Mutating a nanobody against a Campylobacter YolD-like protein

The surface covered by this nanobody was a largely helical patch, bordered by loops, on a YolD-like protein from Campylobacter. The target chain shown may be just one domain of that protein.

Target sequence: MKNDRAKIFSSFNPLSTLSKALREQERQASQKLEIDEAKAYENLEILSTLKPGDNISLTYHDGFDCIHLSGLTTQINLKLQKINIAKTEINFNDIYDITKNS

Starting nanobody: QVQLQESGGGLVQAGGSLRLSCAASAAGFELYNLGWYRQAPGKERAAAAAAYNDGNTYAADSVKGRFTISRDNAKNTVYLQMNSLKPEDTAVYYCAAEALLLYGLRYWGQGTQVTVSS

Modelled complex:
């Protein structure tokens, strides 16, 4: 099955030149397959609620490998869609799985 | 998951104004790109304006300067202020939402009719 979800991004965002360039760069540099829709929605909901100090576990693609990481969030930026855990900065779009640790 | 409800459509004379609203039922609304599409009789649905999660906006050339999109993340609502309306703006207007994190999966409202009489 071909991954047609990348084509869906381009059809909604007709003119933000910077946003188009960033999305195209991410698409070219990383062969990411979409995750399950339910998991993607769950990830989005979790990310939208995070605050500094939350204990989380996540799995992400760092451009080369799939990395597992746990720790306390130090910064969350919803407009740039980035999260920091200690000194590691992770783009939301690179996250495969995220959960809050109780 | 995401439900969208448009309001504010109706009949208006050319040169008039309308304000469309779209209320979203979505957790994490601020992570979505929101937009307005329109479909005139016999034509394909086309993008009119968008308000991206990062704060950037878009307006199609045919409406630039006349339509202004805005969003209120606290109210989970996106607006389309339509000024200097023309008969060519007659269409069903659809609210749409998609997110990068959902790989561009797009959610649609039911549409609201805008009719501009000459």
């Amino acid at each position: 099955m071909k991954n047609d979800r990348a084509k869906i991004f381009s059809s909604f965002n007709p003119l933000s030149t910077l946003s188009k360039a960033l999305r195209e760069q991410e698409r070219q540099a990383s062969q990411k397959l979409e995750i399950d829709e339910a998991k993607a929605y769950e990830n989005l909901e979790i990310l939208s609620t995070l605050k500094p100090g939350d204990n989380i576990s996540l799995t992400y693609h760092d451009g080369f490998d799939c990395i597992h990481l746990s720790g306390l969030t130090t910064q969350i930026n919803l407009k740039l869609q980035k999260i920091n855990i200690a000194k590691t900065e992770i783009n939301f779009n690179d996250i495969y799985d995220i959960t809050k640790n109780s | 998951q995401v439900q969208l409800q448009e309001s504010g459509g109706g009949l208006v004379q050319a040169g008039g104004s309308l304000r469309l609203s779209c209320a979203a039922s979505a957790a994490g609304f601020e992570l979505y790109n929101l937009g307005w599409y329109r479909q005139a009789p016999g034509k394909e649905r086309a993008a009119a304006a968008a308000a991206y999660n990062d704060g950037n906006t878009y307006a199609a050339d045919s409406v630039k300067g006349r339509f202004t999109i805005s969003r209120d993340n606290a109210k989970n609502t996106v607006y389309l202020q339509m000024n200097s309306l023309k008969p060519e703006d007659t269409a069903v207007y659809y609210c749409a939402a998609e997110a990068l994190l959902l790989y561009g999966l797009r959610y649609w409202g039911q549409g609201t009719q805008v009719t501009v009489s000459s």

Numbering runs sequentially along each chain rather than by an antibody scheme. Every structure and binding outcome here was computed, and none was measured.

At the start, the binder's Leu31, in CDR1, lay against the target's Leu44, Ser48, Leu78, Gln81 and Phe92. In CDR2, Asn53 hydrogen-bonded to the target's Gln81 and Leu78 backbone, while CDR3 stretched from the target's Ile35 across Leu44 to Asn93. Each step mutated the incumbent, the best binder so far, and was compared with it.

Step 1. Leu34Met changed a CDR1 residue with no stable target contact. In CDR3, Leu102Gly removed a side chain lying on the target's Ala40, Tyr41 and Leu44, and Tyr103Ser removed a ring from its Ile35. Computed binding went down. In a shifted pose, Met34 and Gly102 only grazed the target, while Ser103 met its Glu34 and hydrogen-bonded to its Ile35 backbone. Giving up two large side chains probably cost more than this returned.

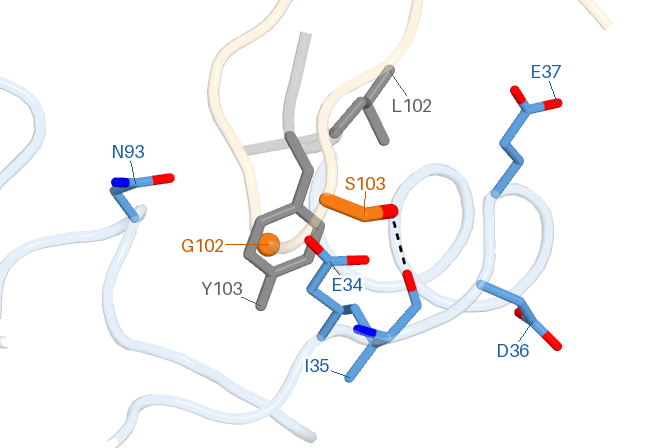
Tyr103Ser and Leu102Gly near the target's Glu34 to Glu37 and Asn93, with the old binder laid onto the new pose, old side chains gray, new ones orange and target residues blue. Each close-up shows one of several predicted models, with close polar atoms joined by dashes; the discussion ignores those that don't recur across predictions.

Step 2. Leu102Gly was paired with Tyr32Trp, where the CDR1 tyrosine touched the target's Leu44, and Leu100Arg, where the CDR3 leucine touched its Asn93. The combination was predicted to improve binding and became the incumbent. The pose moved, and Gly102 formed backbone-to-backbone hydrogen bonds with the target's Ile35 and Asn93. Trp32 covered the target's Tyr41 as well as Leu44, while Arg100 made little contact. Glycine may have let the loop approach closely while tryptophan took over Tyr41, but their contributions were not separated.

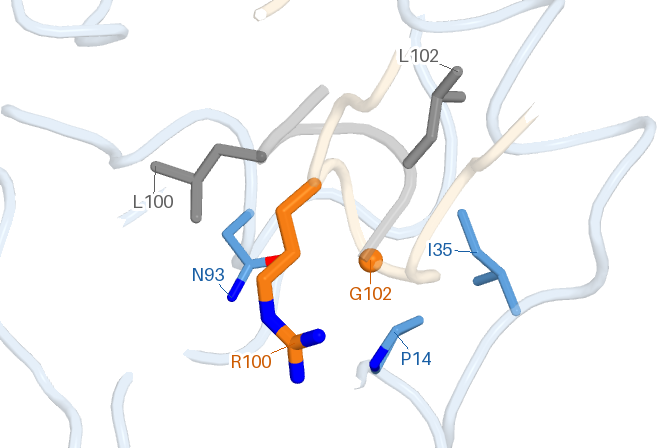
Leu102Gly and Leu100Arg with the target's Pro14, Ile35 and Asn93, the old binder laid onto the new pose.

Step 3. Tyr103Ser was tried alone, on a ring that now lay along the target's Glu34, Ile35, Asp36 and Glu37. Computed binding fell sharply, and no reliable pose emerged. Serine was presumably too small to replace the ring's broad contact with that stretch.

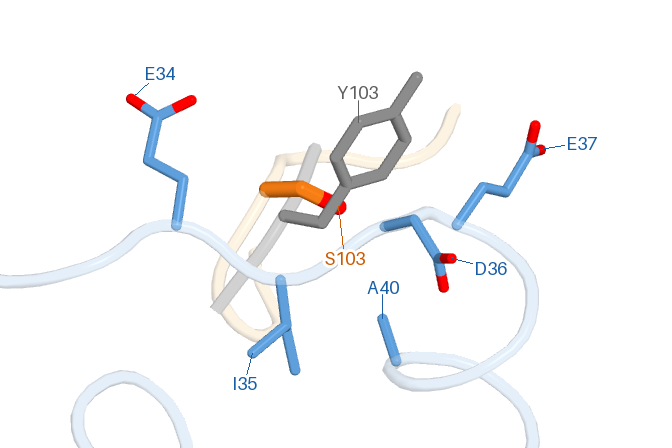
Tyr103Ser beside the target's Glu34 to Glu37 and Ala40.

Step 4. Glu30Phe replaced a CDR1 residue resting on the target's Leu78. In CDR3 came Gly104Leu, where glycine brushed the target's Glu34, and Leu105Asp, where leucine lay on its Glu37 and Ala40. Together they were predicted to impair binding severely, leaving the pose uncertain. An aspartate beside the target's Glu37 could be repelled, though that was only one suspect.

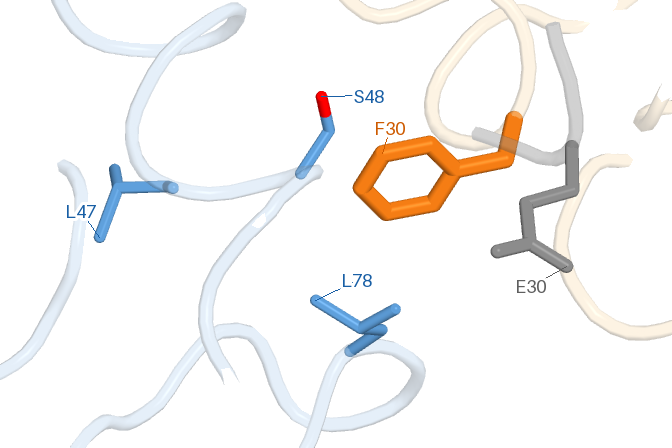
Glu30Phe with the target's Leu47, Ser48 and Leu78.

Step 5. Ala27Met lengthened a CDR1 residue that sat against the target's Tyr41 and Glu45 and hydrogen-bonded to Tyr41 through its backbone. Computed binding dropped steeply. Met27 kept the hydrogen bond and the Glu45 contact, but the pose shifted and its packing on Tyr41 disappeared, suggesting little room for a long side chain.

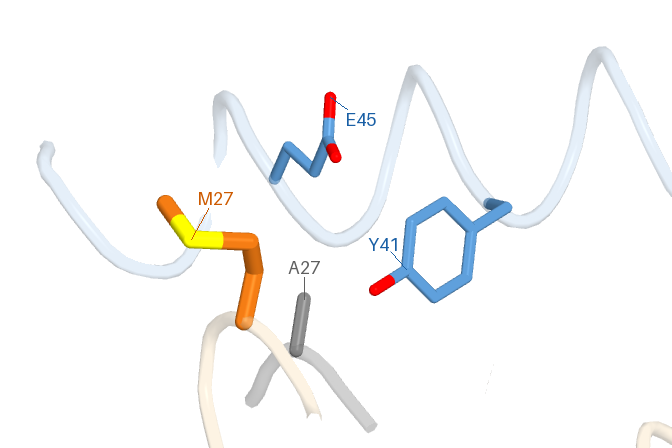
Ala27Met beside the target's Tyr41 and Glu45.

Step 6. Glu30Trp altered the contact with the target's Leu78, Gly102Asp the residue bonded to its Ile35 and Asn93, and Tyr103Asn the ring along its Glu34 to Glu37. Predicted binding was far weaker, and the binder could not be placed with confidence. Losing the ring might have sufficed, as in step 3, and the aspartate added charge near an acidic stretch of the target.

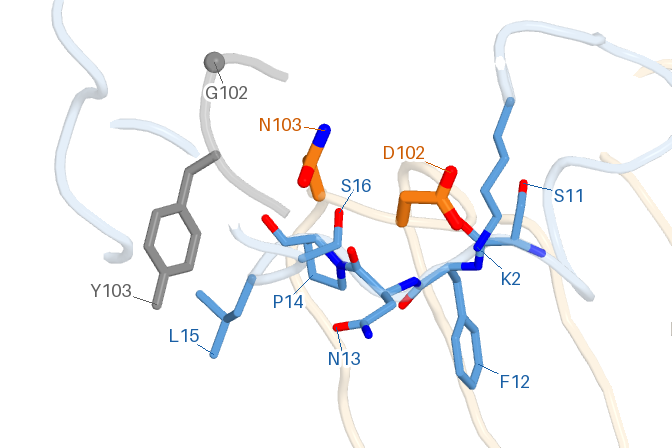
Tyr103Asn and Gly102Asp with the target's Lys2 and Ser11 to Ser16, the variant laid onto the earlier design's pose.

Step 7. Glu30Ser shortened the residue on the target's Leu78, Arg100Phe replaced one skimming its Gln81 and Asn93, and Tyr103Phe took the hydroxyl off the ring along its Glu34 to Glu37. The set was predicted to impair binding. Ser30 and Phe100 made only faint contact, and Phe103 held the target's Ile35 to Glu37 but lost Glu34. Small losses at both ends of the interface may have added up.

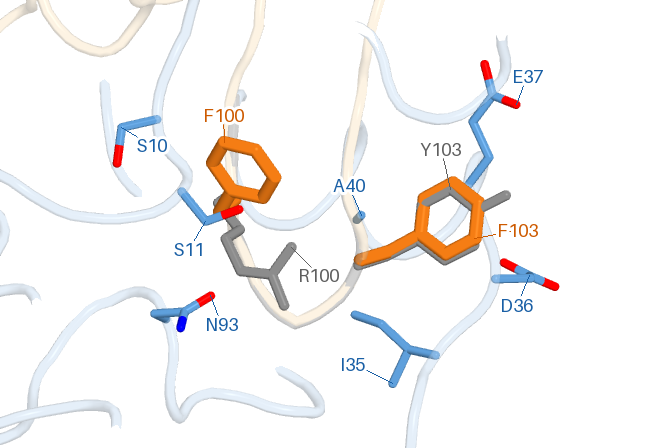
Tyr103Phe and Arg100Phe with the target's Ile35 to Glu37, Ala40 and Asn93.

Step 8. Leu34Trp and, in CDR3, Arg106Ile changed residues without lasting target contacts, while Asp54Leu changed a CDR2 residue just reaching the target's Lys79. Computed binding went far down, with no dependable pose. The contacts did not explain this. Position 34 normally points into a nanobody's core, where tryptophan might not fit.

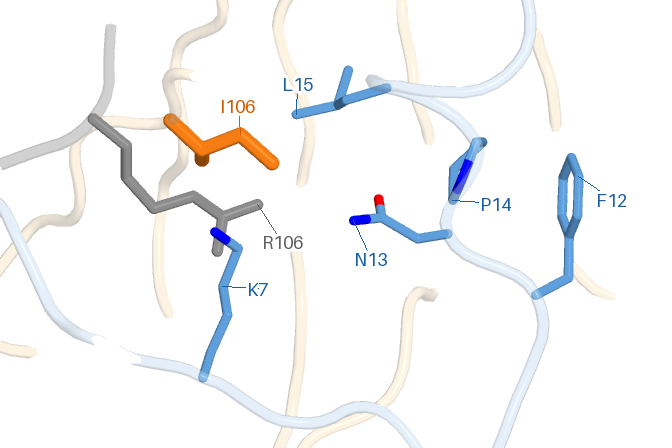
Arg106Ile with the target's Lys7 and Phe12 to Leu15.

Step 9. Leu101Ile changed only the branching of a CDR3 side chain that lay on the target's Leu44 and Phe92. This was predicted to impair binding. Ile101 traded Phe92 for the target's Ala40, the pose shifted, and Gly102 lost its bond to the target's Ile35. New contacts, including a salt bridge from the binder's Asp54 to the target's Arg5, did not compensate. Leucine's shape, beyond its hydrophobicity, seemed to matter.

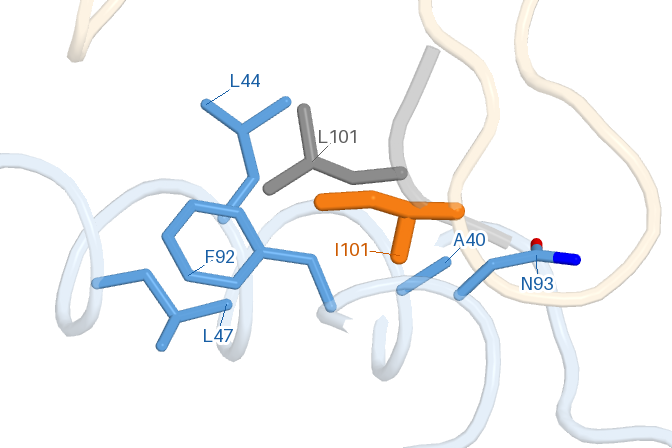
Leu101Ile among the target's Ala40, Leu44, Leu47, Phe92 and Asn93.

Step 10. Leu31Trp enlarged the residue nestled among the target's Leu44, Ser48, Leu78, Gln81 and Phe92. Computed binding plunged, and no convincing pose remained. The indole was probably too bulky for a site that leucine already filled.

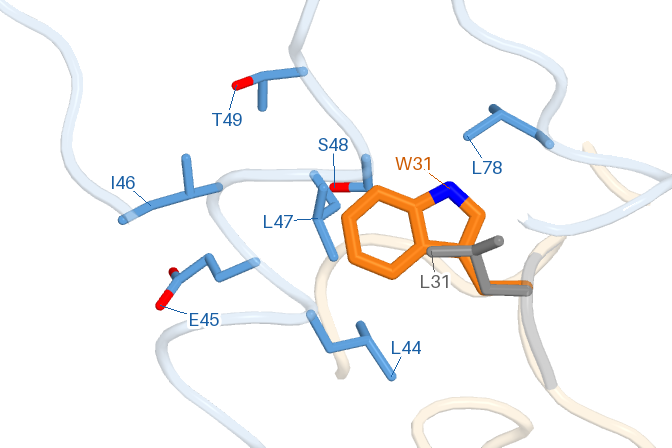
Leu31Trp with the target's Leu44 to Thr49 and Leu78, the variant laid onto the earlier design's pose.

Step 11. In CDR3, Glu98Val changed a residue lying on the target's Phe9, Leu101Ser the one on its Leu44 and Phe92, and Gly102His the one bonded to its Ile35 and Asn93. They were predicted to impair binding greatly, and the pose was unresolved. Serine would cover the hydrophobic patch poorly, but any of the three could have contributed.

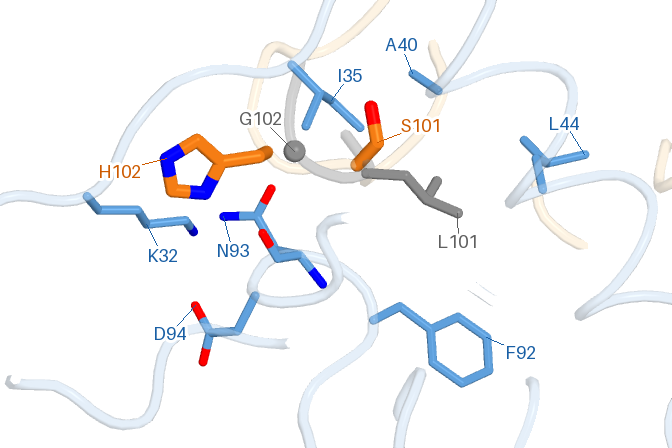
Gly102His and Leu101Ser with the target's Ile35, Leu44, Phe92 and Asn93, the variant laid onto the earlier design's pose.

Step 12. In CDR1, Asn33Asp changed a residue brushing the target's Ile8 and Phe9, and Gly35Ser one with no steady contact. Gly102Ala added a methyl to the residue bonded to the target's Ile35 and Asn93. Computed binding declined. Asp33 and Ser35 held no contacts, and in a shifted pose Ala102 lay on the target's Leu44 and bonded to its Gln81 instead. The binder's Tyr103 lost the target's Asp36 and Glu37, so displacement of CDR3 was a plausible cause.

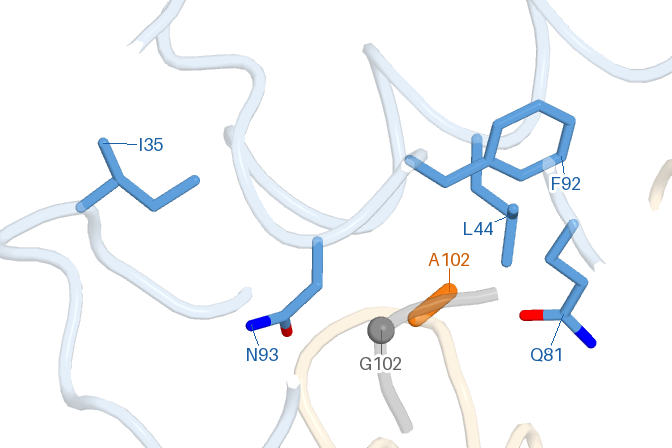
Gly102Ala with the target's Ile35, Leu44, Gln81, Phe92 and Asn93.

Step 13. Ala27Leu enlarged the residue on the target's Tyr41 and Glu45, Gly35Ile one without stable contacts, and Leu101Tyr the one on its Leu44 and Phe92. A large loss of binding was predicted. Tyr101 reached widely, hydrogen-bonding to the target's Asn43 and Ile95 backbone, but the pose moved. Leu27 lost the target's Tyr41, Gly102 its bond to Ile35, and Tyr103 its hold on Asp36 and Glu37. One residue's gains apparently came with a poorer overall fit.

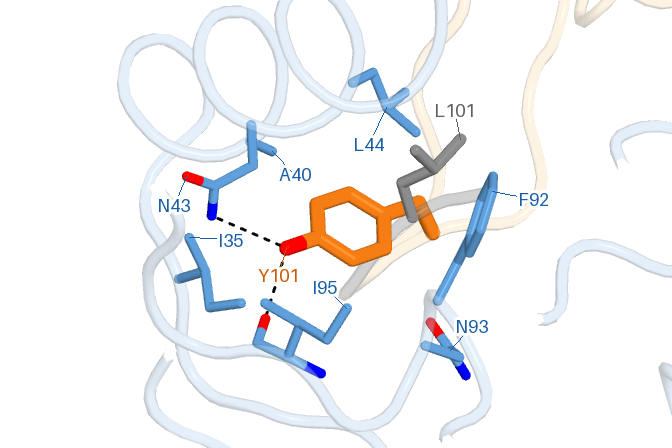
Leu101Tyr with the target's Asn43, Leu44, Phe92 and Ile95, the old binder laid onto the new pose.

Step 14. Leu101Ile, at the contact with the target's Leu44 and Phe92, returned with Leu34Tyr, at a position without steady contacts, and Tyr52Asn, which removed a CDR2 ring from the target's Ile8. Computed binding fell a long way, with no trustworthy pose. The drop exceeded that of step 9, suggesting that one or both added mutations did further harm.

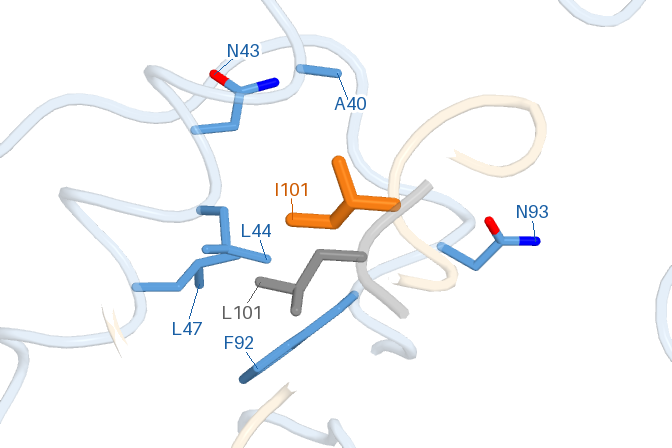
Leu101Ile with the target's Ala40, Asn43, Leu44, Leu47, Phe92 and Asn93.

Step 15. Gly104Leu was tried by itself, at the glycine that brushed the target's Glu34. Computed binding went up, and this variant became the incumbent. Leu104 had no stable target contact, although the binder's Arg100 now settled against the target's Asn93. The contacts explained little, and leucine may simply have restricted the loop's flexibility. The loss in step 4 therefore probably involved its companions.

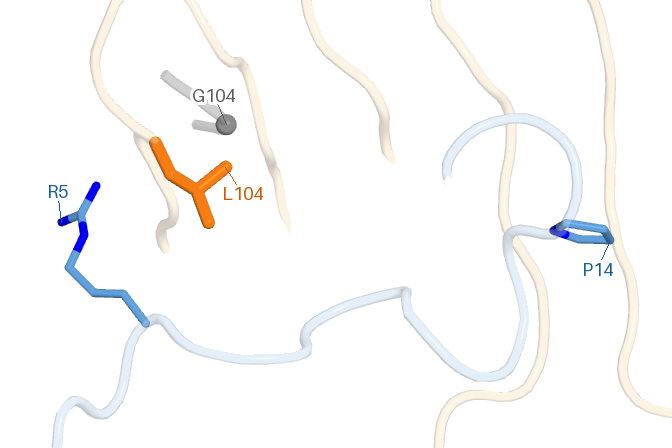
Gly104Leu with the target's Arg5 and Pro14.

Step 16. Gly102Glu put an acidic side chain on the residue bonded to the target's Ile35 and Asn93. It was predicted to impair binding badly, and no credible pose was found. Glutamate likely disturbed the close backbone approach while bringing charge near the target's own carboxylates.

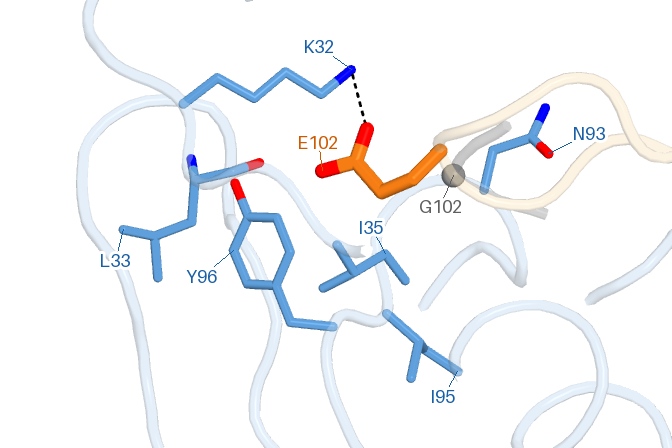
Gly102Glu with the target's Lys32, Ile35, Asn93 and Tyr96.

Step 17. Gly102Leu changed that same residue, Tyr103Pro replaced the ring along the target's Glu34 to Glu37, and Arg106Lys changed a residue without lasting contacts. Computed binding was essentially unchanged, and the incumbent stayed. In a shifted pose, Leu102 lay on the target's Lys32, Asn93, Asp94 and Tyr96, Pro103 on its Ile35, and Lys106 on its Phe9. This packing seemingly offset losses that included Leu101's contact with the target's Phe92, so Gly102 with Tyr103 was not the only workable arrangement.

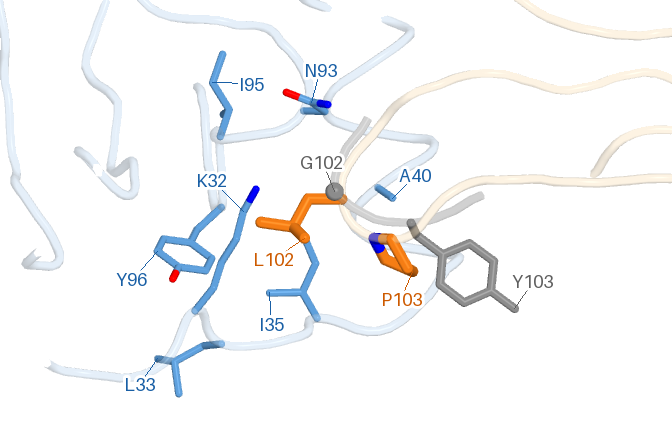
Gly102Leu and Tyr103Pro with the target's Lys32, Ile35, Asn93 and Tyr96.

Step 18. Glu98Asp shortened the side chain on the target's Phe9 by one methylene. Computed binding went down drastically, and the pose became indeterminate. Since the charge was the same, reach probably mattered, either for packing on Phe9 or for supporting CDR3.

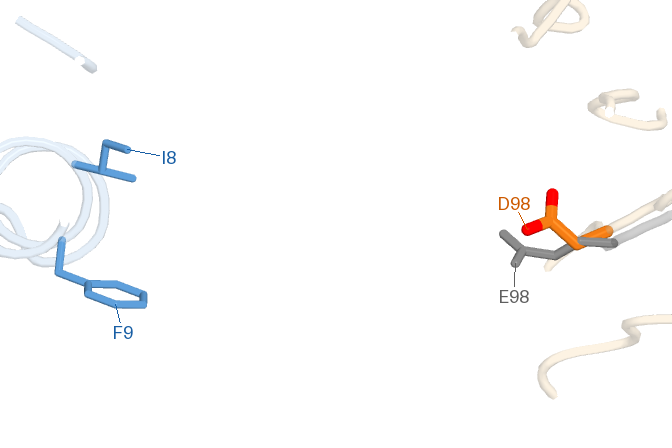
Glu98Asp beside the target's Ile8 and Phe9.

Step 19. Ala97Gly and Arg106Phe changed CDR3 residues with no steady contacts, and Tyr103Ile replaced the ring along the target's Glu34 to Glu37. The trio was predicted to impair binding heavily. Gly97 and Phe106 stayed clear of the target, while Ile103 slid onto its Asp36, Glu37 and Ala40. The pose shifted and Gly102 lost its bond to the target's Ile35, suggesting that the loop had slipped out of register.

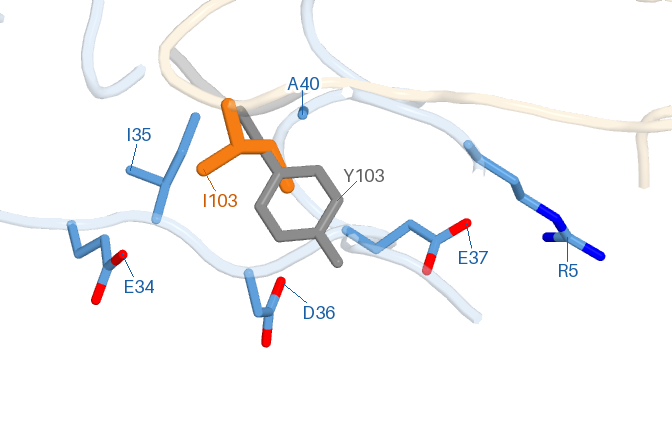
Tyr103Ile with the target's Glu34 to Glu37 and Ala40.

The best design overall came from step 15 and carried Tyr32Trp, Leu100Arg, Leu102Gly and Gly104Leu. It was predicted to bind far better than the starting nanobody, although its modelled interface was only moderately confident.

Final nanobody: QVQLQESGGGLVQAGGSLRLSCAASAAGFELWNLGWYRQAPGKERAAAAAAYNDGNTYAADSVKGRFTISRDNAKNTVYLQMNSLKPEDTAVYYCAAEARLGYLLRYWGQGTQVTVSS

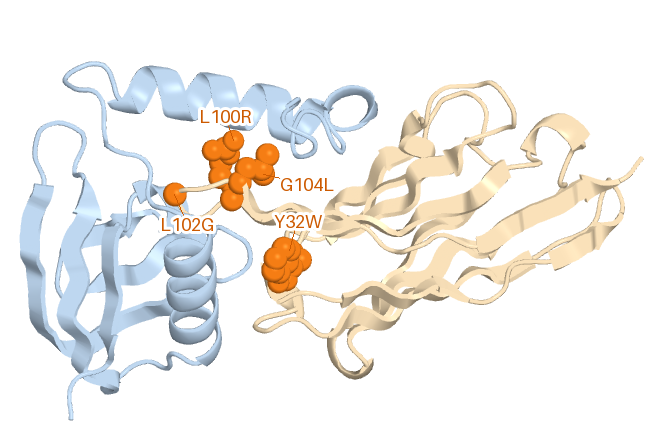
The whole final complex, with the target pale blue, the binder pale orange and side chains that differ from the start as orange spheres.

Against this target, the predictions favored leucines at binder positions 31 and 101, covering the hydrophobic patch around the target's Leu44 and Phe92. They favored a small residue at 27 beside the target's Tyr41, with Trp32 on that same ring, though the tryptophan was never tested alone. In CDR3 they favored Gly102, bonding through its backbone to the target's Ile35 and Asn93, followed by Tyr103 along the target's Glu34 to Glu37. Leucine and proline at those two positions only drew level, in a variant also carrying Lys106. Glutamate was preferred to aspartate at 98, against the target's Phe9, and leucine to glycine at 104. The predictions argued against extra bulk at 27 or 31, a reshaped side chain at 101, an acid at 102 and a small polar residue at 103.